# Side-chain swaps in a nanobody designed against an archaeal response regulator

The target was a two-component system response regulator from a Thermoplasmatota archaeon, or possibly one domain of it: MKKIIAVDDELDLLFTIKKVIEYSNDDYKVTTIDSGKKLFQQLKKETPDLILLDIMMPVENGWEIHKKIKSTPEWSRIPIIFISSVVDDTSKRTAREMGDDYLEKPFTFDDLNTKIKNVLNKIK

The starting binder was a nanobody: EVQLVESGGGVVQPGGSLRLSCVASRITYNLYAVAWYRQTPGNQRDWLATIIRKIDPIYADSVKGRFTVSRDNAKNTVYLQMNSLRPEDTALYYCRDREGGYWGQGTLVTVSS

The two are predicted to dock like this:
């Protein structure tokens, strides 16, 4: 069972992501979280195999959340896929250099599923 | 109790096409989310595609561009259109309702010259 956390403040999108991923992969489970605070509470309980992280959230944006995760030794190896409309080539290069991935809005759920499988197939 | 029923399997030559159908045994059971699988003897069932109401379908890499899932809401029927069939597509094909977890009995597709 691969454990995925999806973080986004859009609840309809979160529940759609959960259904799409779980219904297309019998061995994946998605936990949906709508804030950075709830994410860090969840990370203290259990380490996921992957985090899907929206950049544009109120209160604490995805870059701030990413920085906290990567600076924490217990969490720094968790792969992250950003979901964003940000198209800056420097930001994309920085994410790749840290071993993370990036999915640009608008995206298809087919592309999302493919990226998730690619990341999780590297983990045994 | 609900059962799914697949139909449309048969024997075709390489390069041929088939359309499979998936219906529920109860006309009042809505097929909200359906996934297609196939199985060859001695192997696990392989996921092929998923269709969820109002969401574009999602496909396994092995069938992208050749298979298309669609839905006819008036008939409460999900279809799998299989084009450019190859001998390695020979398998027992299943649909599965993901909301209730119900399976069909399968329909056999044989691709042989």
């Amino acid at each position: 069972m691969k454990k995925i956390i999806a973080v986004d403040d859009e609840l309809d999108l979160l529940f759609t992501i959960k259904k799409v991923i779980e219904y297309s992969n019998d061995d994946y489970k998605v936990t949906t979280i709508d804030s950075g605070k709830k994410l860090f509470q969840q990370l203290k309980k259990e380490t996921p195999d992957l985090i899907l992280l929206d950049i544009m959230m109120p209160v604490e944006n995805g870059w701030e959340i990413h920085k906290k995760i990567k600076s924490t030794p217990e969490w720094s190896r968790i792969p992250i896929i950003f979901i964003s409309s940000v198209v800056d080539d420097t930001s994309k290069r920085t994410a790749r250099e840290m071993g993370d991935d990036y999915l640009e809005k608008p995206f298809t759920f087919d592309d999302l599923n493919t990226k998730i499988k690619n990341v999780l197939n590297k983990i045994k | 109790e609900v059962q799914l029923v697949e139909s449309g399997g048969g024997v075709v030559q390489p390069g041929g096409s088939l359309r499979l159908s998936c219906v529920a045994s109860r006309i009042t059971y809505n097929l909200y989310a359906v996934a297609w699988y196939r199985q060859t003897p001695g192997n696990q069932r392989d996921w092929l595609a998923t269709i969820i109401r109002k969401i574009d379908p999602i496909y396994a890499d092995s069938v992208k561009g050749r298979f298309t899932v669609s839905r006819d809401n008036a008939k409460n029927t999900v279809y799998l259109q299989m084009n450019s069939l190859r001998p390695e597509d020979t398998a027992l094909y299943y649909c599965r309702d993901r909301e209730g977890g119900y399976w069909g009995q399968g329909t056999l597709v044989t691709v042989s010259s």

The site was mostly helical. It comprised target residues T16, K19, V20, Y23 and S24, the loop residue D26, and a second patch around F109 and D110. Numbering runs sequentially along each chain and follows no antibody scheme. All structures and outcomes were computed, and none was tested experimentally.

## 1. I58F+E99H

In the binder's CDR2, I58 lay against target V20, F109, D110 and N113. In CDR3, E99 formed a salt bridge with target K19 and a hydrogen bond to Y23. Predicted binding was greatly reduced. No reliable pose emerged, and the swaps' effects could not be separated.

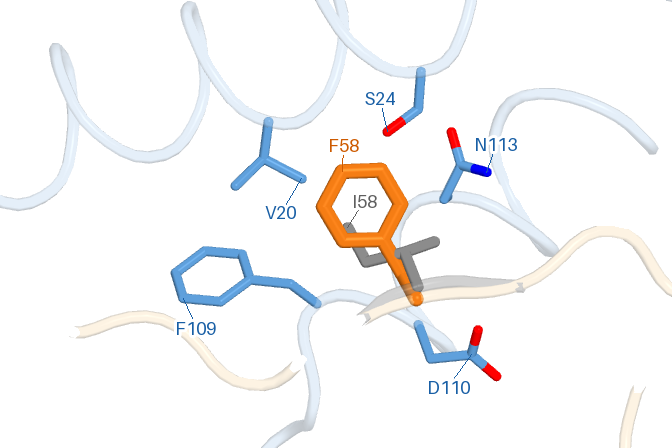
I58F overlaid on the baseline pose near target V20, F109 and D110, with the old side chain gray, the new one orange and target residues blue. These views use one predicted model apiece and draw its polar contacts as dashes; the text counts only contacts that most of the models share.

## 2. I58L+E99M

These swaps again replaced the binder's contacts with the target's F109 patch and with K19 and Y23. Predicted affinity decreased sharply, and the binder could not be placed with confidence. Methionine cannot form a salt bridge, which may have contributed.

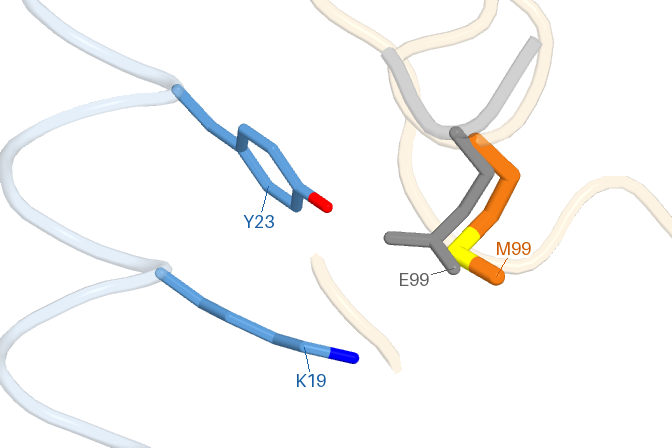
E99M overlaid on the baseline pose beside target K19 and Y23.

## 3. T50N+R98Y

Binder T50 and R98 both touched target Y23 and hydrogen-bonded to its backbone. T50 also bonded to target S24, while R98 paired with D26. Predicted binding was much weaker, with no dependable pose. Losing a positive charge beside D26 was one possible cause.

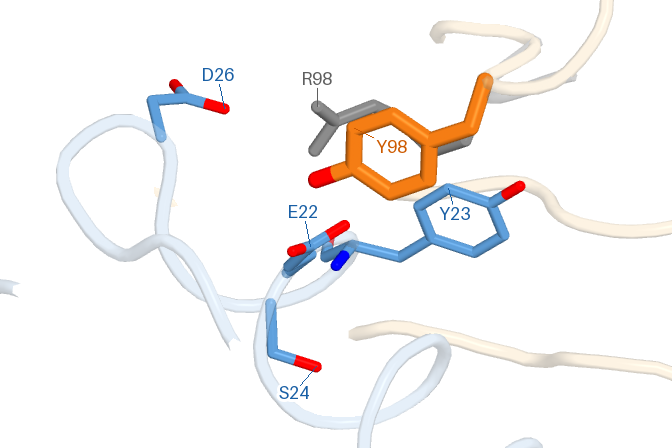
R98Y overlaid on the baseline pose near target Y23 and D26.

## 4. I52L+R98L

Binder I52 rested on target K19, V20 and Y23, and R98 spanned Y23 and D26. The variant showed a large decrease in predicted affinity and no credible pose. The arginine's charge was again missing, although I52L could also have mattered.

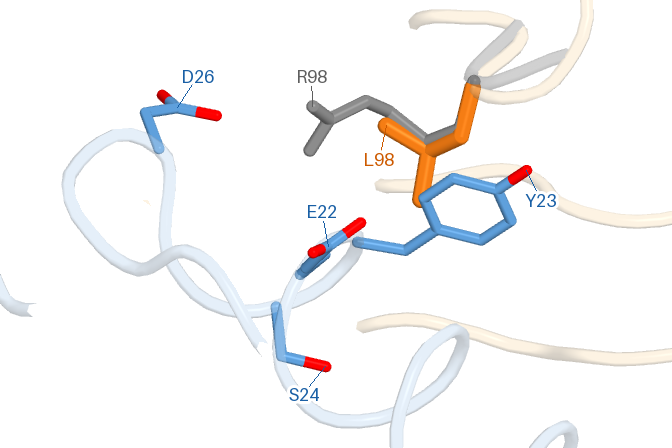
R98L overlaid on the baseline pose near target Y23, S24 and D26.

## 5. K54G+G100R

Neither K54 in CDR2 nor G100 in CDR3 touched the target consistently. Predicted binding was improved, and this variant became the baseline. The new residues made no stable contacts either, so contacts did not explain the gain. Altered loop flexibility or charge placement may have been involved.

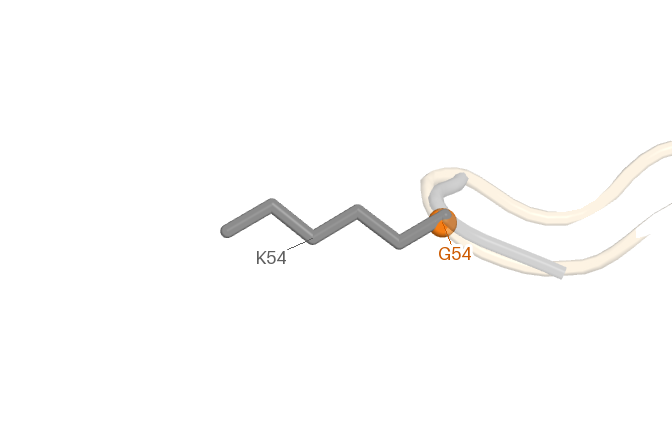
K54G, with no target residue close enough to be drawn.

## 6. I58L

Binder I58 still contacted target V20, F109, D110 and N113. With leucine, predicted binding was essentially unchanged, and the baseline was kept. L58 reached only F109 and D110. Binder D61 gained a salt bridge to target K117, while binder T50 lost its bond to S24. This tolerance suggested that E99M had been the damaging swap in variant 2.

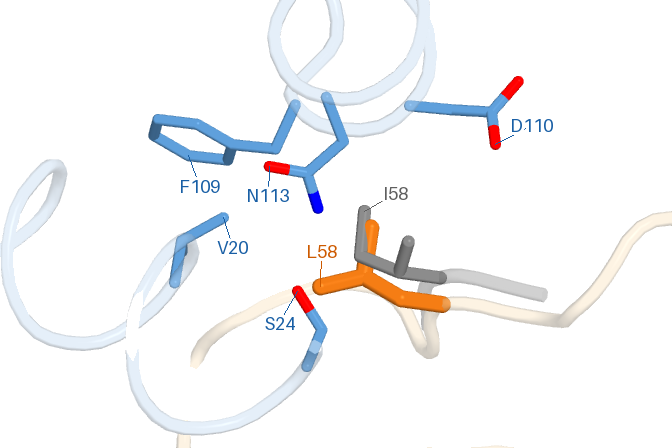
I58L among target V20, F109, D110 and N113.

## 7. T50L+I58L

The same swap beside target F109 was combined with replacement of binder T50, which hydrogen-bonded to target S24 and the Y23 backbone. Predicted affinity increased, and both swaps were carried forward.

L50 nestled against Y23 and S24, and L58 against F109 and D110. Binder W47 gained a hydrogen bond to the Y23 backbone, while binder I55 lost contact with V20. Comparison with variant 6 pointed to T50L, at least alongside L58. Nonpolar packing here was probably worth more than threonine's hydrogen bonds.

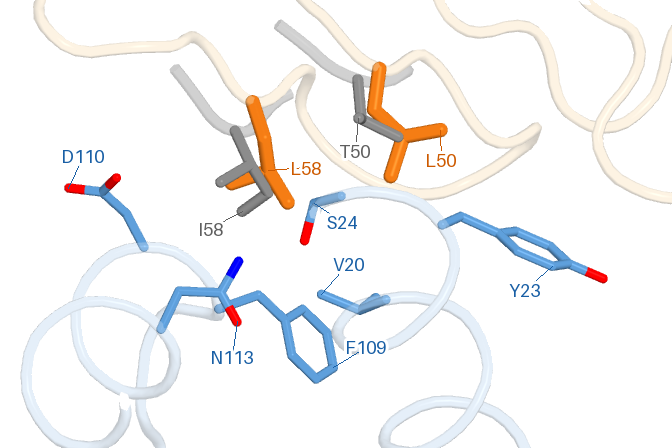
T50L+I58L facing target Y23, S24, F109 and D110.

## 8. Y32I

Binder Y32, in CDR1, only grazed target K19. Predicted binding was far weaker after the swap. The binder adopted a different pose, with I32 against target F109. The tyrosine may have supported the original loop arrangement, a role its slight contact would not reveal.

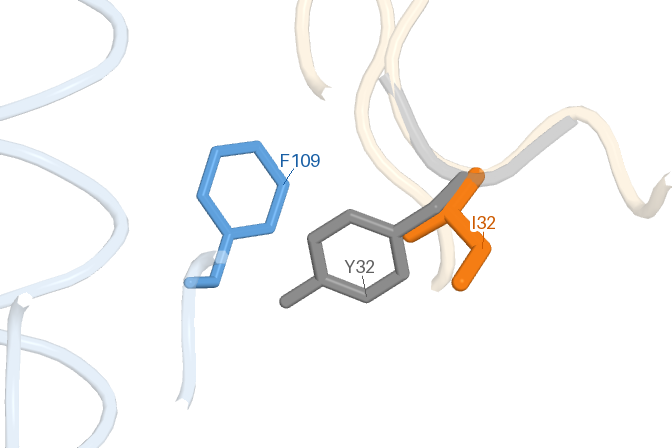
Y32I near target F109, with the old binder overlaid on the new pose.

## 9. L50F+I55A

Binder L50 lay against target Y23 and S24, and I55 against F109. Predicted affinity decreased steeply, leaving no trustworthy pose. Phenylalanine may have crowded the helix, or alanine may have been too short to reach F109.

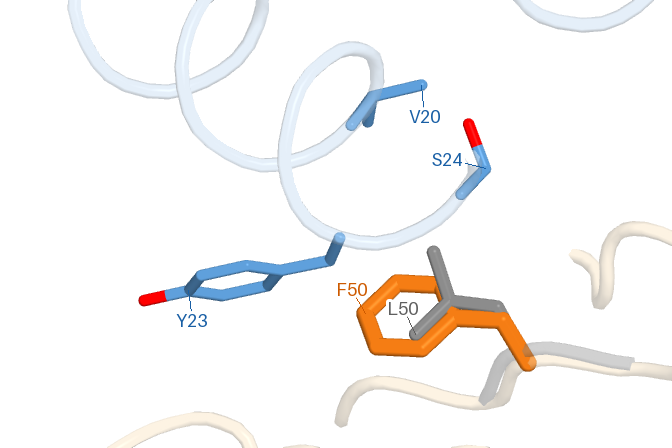
L50F overlaid on the baseline pose near target V20, Y23 and S24.

## 10. L50I

This swap replaced the binder leucine touching target Y23 and S24 with its isomer. Predicted binding was reduced. I50 kept only the Y23 contact, and binder I52 lost target K19, although binder R98 gained a hydrogen bond to the target's E22 backbone. Branching next to the backbone, which isoleucine shares with threonine, probably fitted less well here.

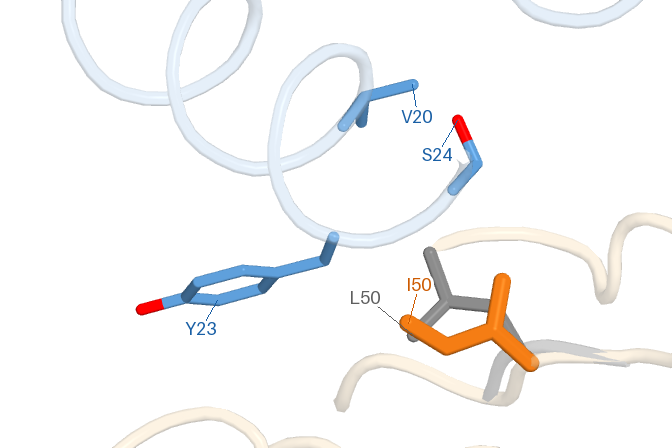
L50I beside target V20, Y23 and S24.

## 11. I52L

Binder I52 contacted target K19, V20 and Y23. The swap left predicted binding about unchanged and was not retained. L52 touched only Y23, and binder L50 lost target S24, suggesting that those lost contacts were not decisive in themselves. The result also cast suspicion on R98L in variant 4.

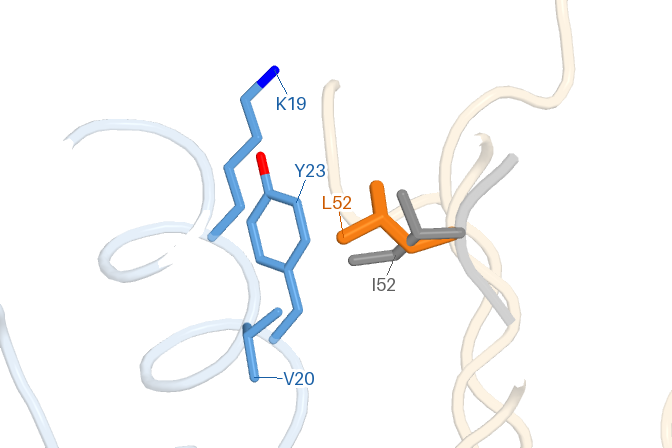
I52L beside target K19, V20 and Y23.

## 12. L58I+R98L

Binder L58 touched target F109 and D110, while R98 lay on Y23 and formed a salt bridge with D26. Predicted binding was greatly reduced, and no pose was convincing. Since isoleucine had served at position 58 before, losing the arginine was the likelier cause.

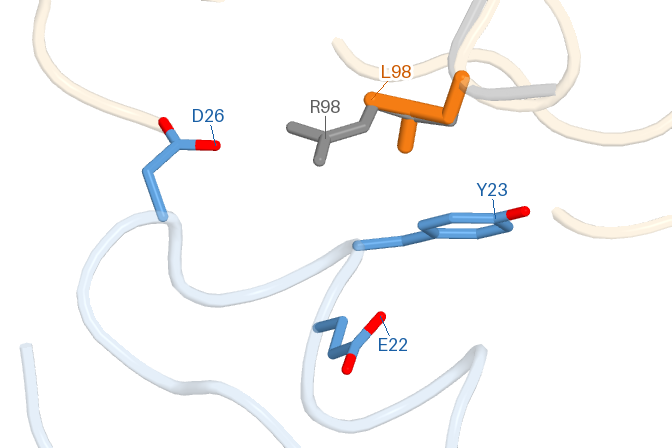
R98L overlaid on the baseline pose near target E22, Y23 and D26.

## 13. A33W+E99F

Binder A33, in CDR1, and E99 both met target Y23, and E99 also paired with K19. A large decrease in predicted affinity followed, without a reliable pose. The bulky rings may have left too little room for Y23, and phenylalanine could not replace the salt bridge.

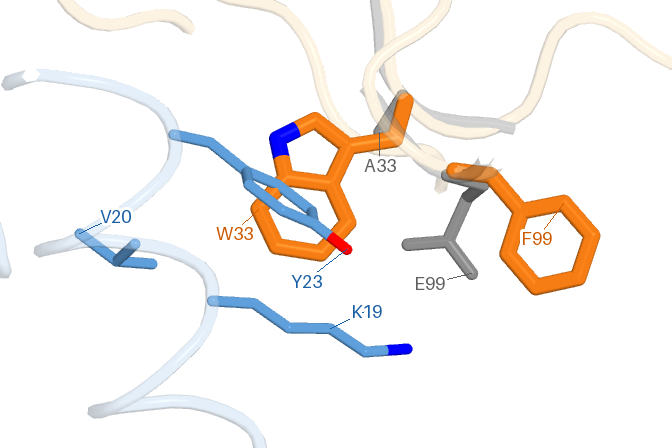
A33W+E99F overlaid on the baseline pose near target K19, V20 and Y23.

## 14. L50S+I52L

Together, binder L50 and I52 covered target K19, V20, Y23 and S24. Predicted binding became much weaker, and the binder's placement was uncertain. Because I52L alone was tolerated, the small, polar serine probably removed important packing against Y23.

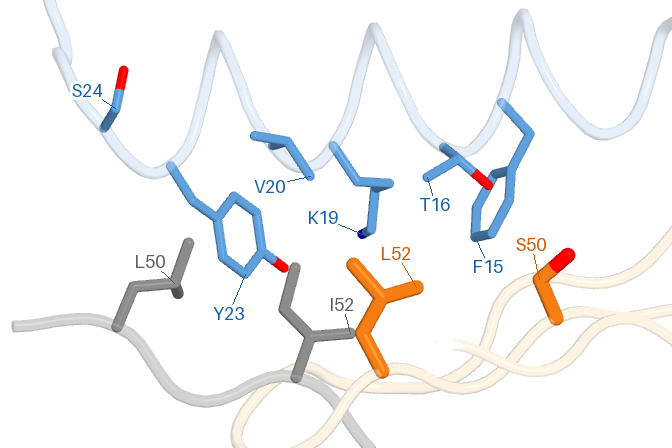
L50S+I52L near target K19, V20, Y23 and S24.

## 15. G101D

Binder G101, in CDR3, had no persistent contact with the target. Predicted binding was stronger with aspartate, and the variant became the baseline. D101 made no lasting contact either, and binder W47 lost its bond to the target's Y23 backbone, so contacts did not account for the gain. Replacing a flexible glycine may have steadied the loop bearing R98 and E99.

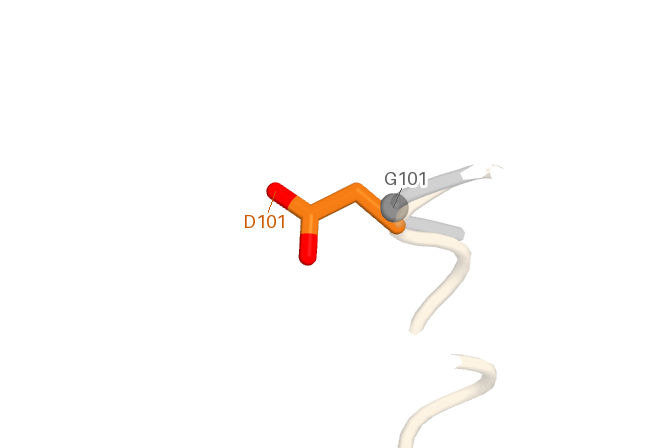
G101D, with no target residue near enough to be shown.

## 16. L50T+R98L

Binder L50 contacted target Y23 and S24. R98 touched Y23, hydrogen-bonded to its backbone and paired with D26. Predicted affinity decreased markedly, and no dependable pose was found. Undoing the favorable leucine swap and removing the salt bridge could both have contributed.

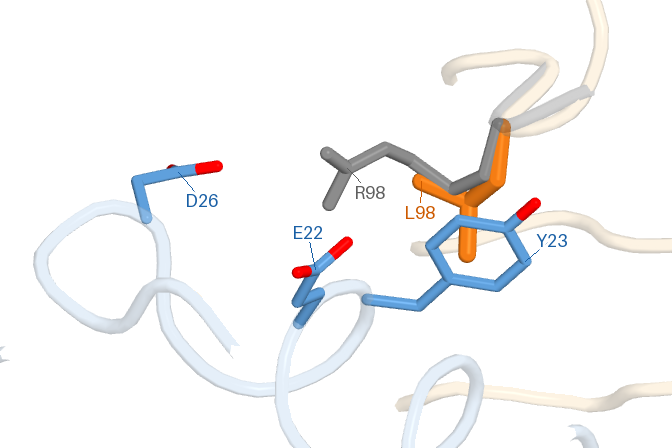
R98L overlaid on the baseline pose beside target E22, Y23 and D26.

## 17. A35V+R98Y

Binder A35, in CDR1, lightly brushed target Y23, while R98 engaged Y23 and D26. Predicted binding was severely reduced, with the pose unresolved. Every variant lacking R98 had behaved this way, which implicated the arginine, although it was never swapped alone.

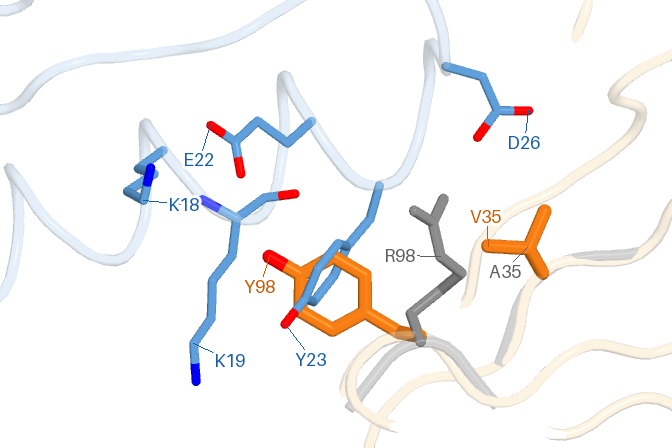
A35V+R98Y overlaid on the baseline pose near target E22, Y23 and D26.

## 18. L58H

Binder L58 sat against target F109 and D110. With histidine, predicted binding was far weaker. H58 touched target V20 and F109 and hydrogen-bonded to D110, but binder Y37 lost its bond to D26, and binder L50 its contact with S24. The polar ring may have suited this partly hydrophobic patch poorly and disturbed the wider interface.

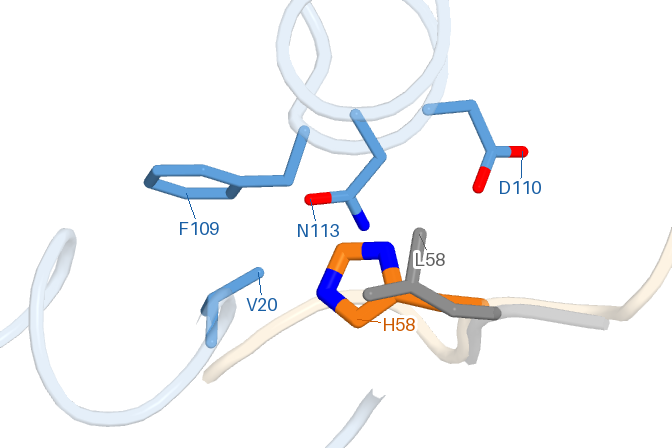
L58H among target V20, F109, D110 and N113.

## 19. I55V+R96E

Binder I55 touched target F109, and R96, in CDR3, formed a salt bridge with D26. Predicted affinity decreased greatly, and the binder had no well-supported pose. Repulsion between the new glutamate and D26 was a plausible cause, though the effect of I55V was not isolated.

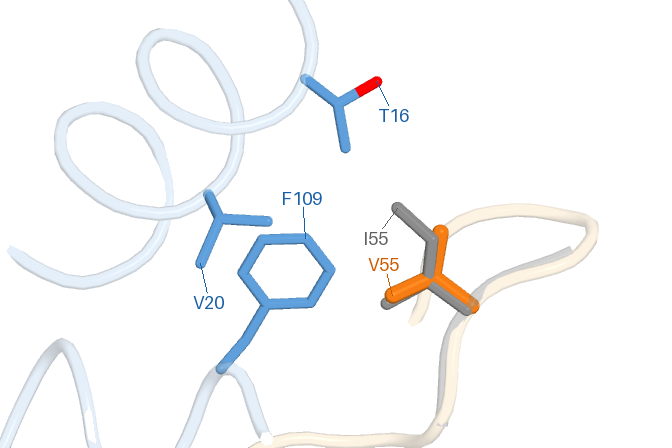
I55V overlaid on the baseline pose near target T16, V20 and F109.

## The final design

The best design was variant 15, which carried T50L+K54G+I58L+G100R+G101D: EVQLVESGGGVVQPGGSLRLSCVASRITYNLYAVAWYRQTPGNQRDWLALIIRGIDPLYADSVKGRFTVSRDNAKNTVYLQMNSLRPEDTALYYCRDRERDYWGQGTLVTVSS

Its predicted binding was much stronger than that of the starting design, and its interface was modelled with moderate confidence.

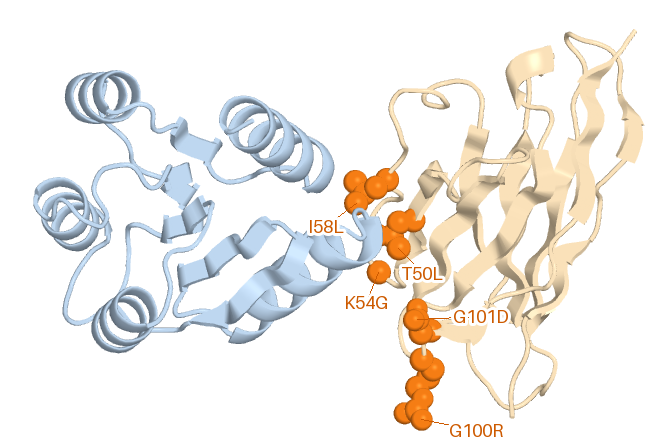
The final complex, with the target pale blue, the binder pale orange and side chains that differ from the start as orange spheres.

## What the target wants from a binder

The predictions favored a binder that enclosed target Y23 and matched the charges around it. Binder A33, L50, I52, R98 and E99 surrounded that tyrosine. Leucine was the best residue tried at position 50, whereas either leucine or isoleucine served at 52. Target F109 was met by aliphatic side chains, I55 and a leucine or isoleucine at 58.

Target D26 was paired with binder R96 and R98 and hydrogen-bonded to framework Y37. Target K19 was paired with binder E99, and target D110 with framework K64. Support for R96, R98 and E99 came only from combined swaps. Outside the contact surface, the predictions favored G54 with R100, and D101, so loop positions that do not touch the target also deserved attention.

The changes to avoid, on this evidence, were removing or reversing the charges at binder positions 96, 98 and 99, placing histidine at 58, and replacing Y32 with isoleucine. Bulky rings at 33 or 50 and small polar residues at 50 were probably unfavorable as well.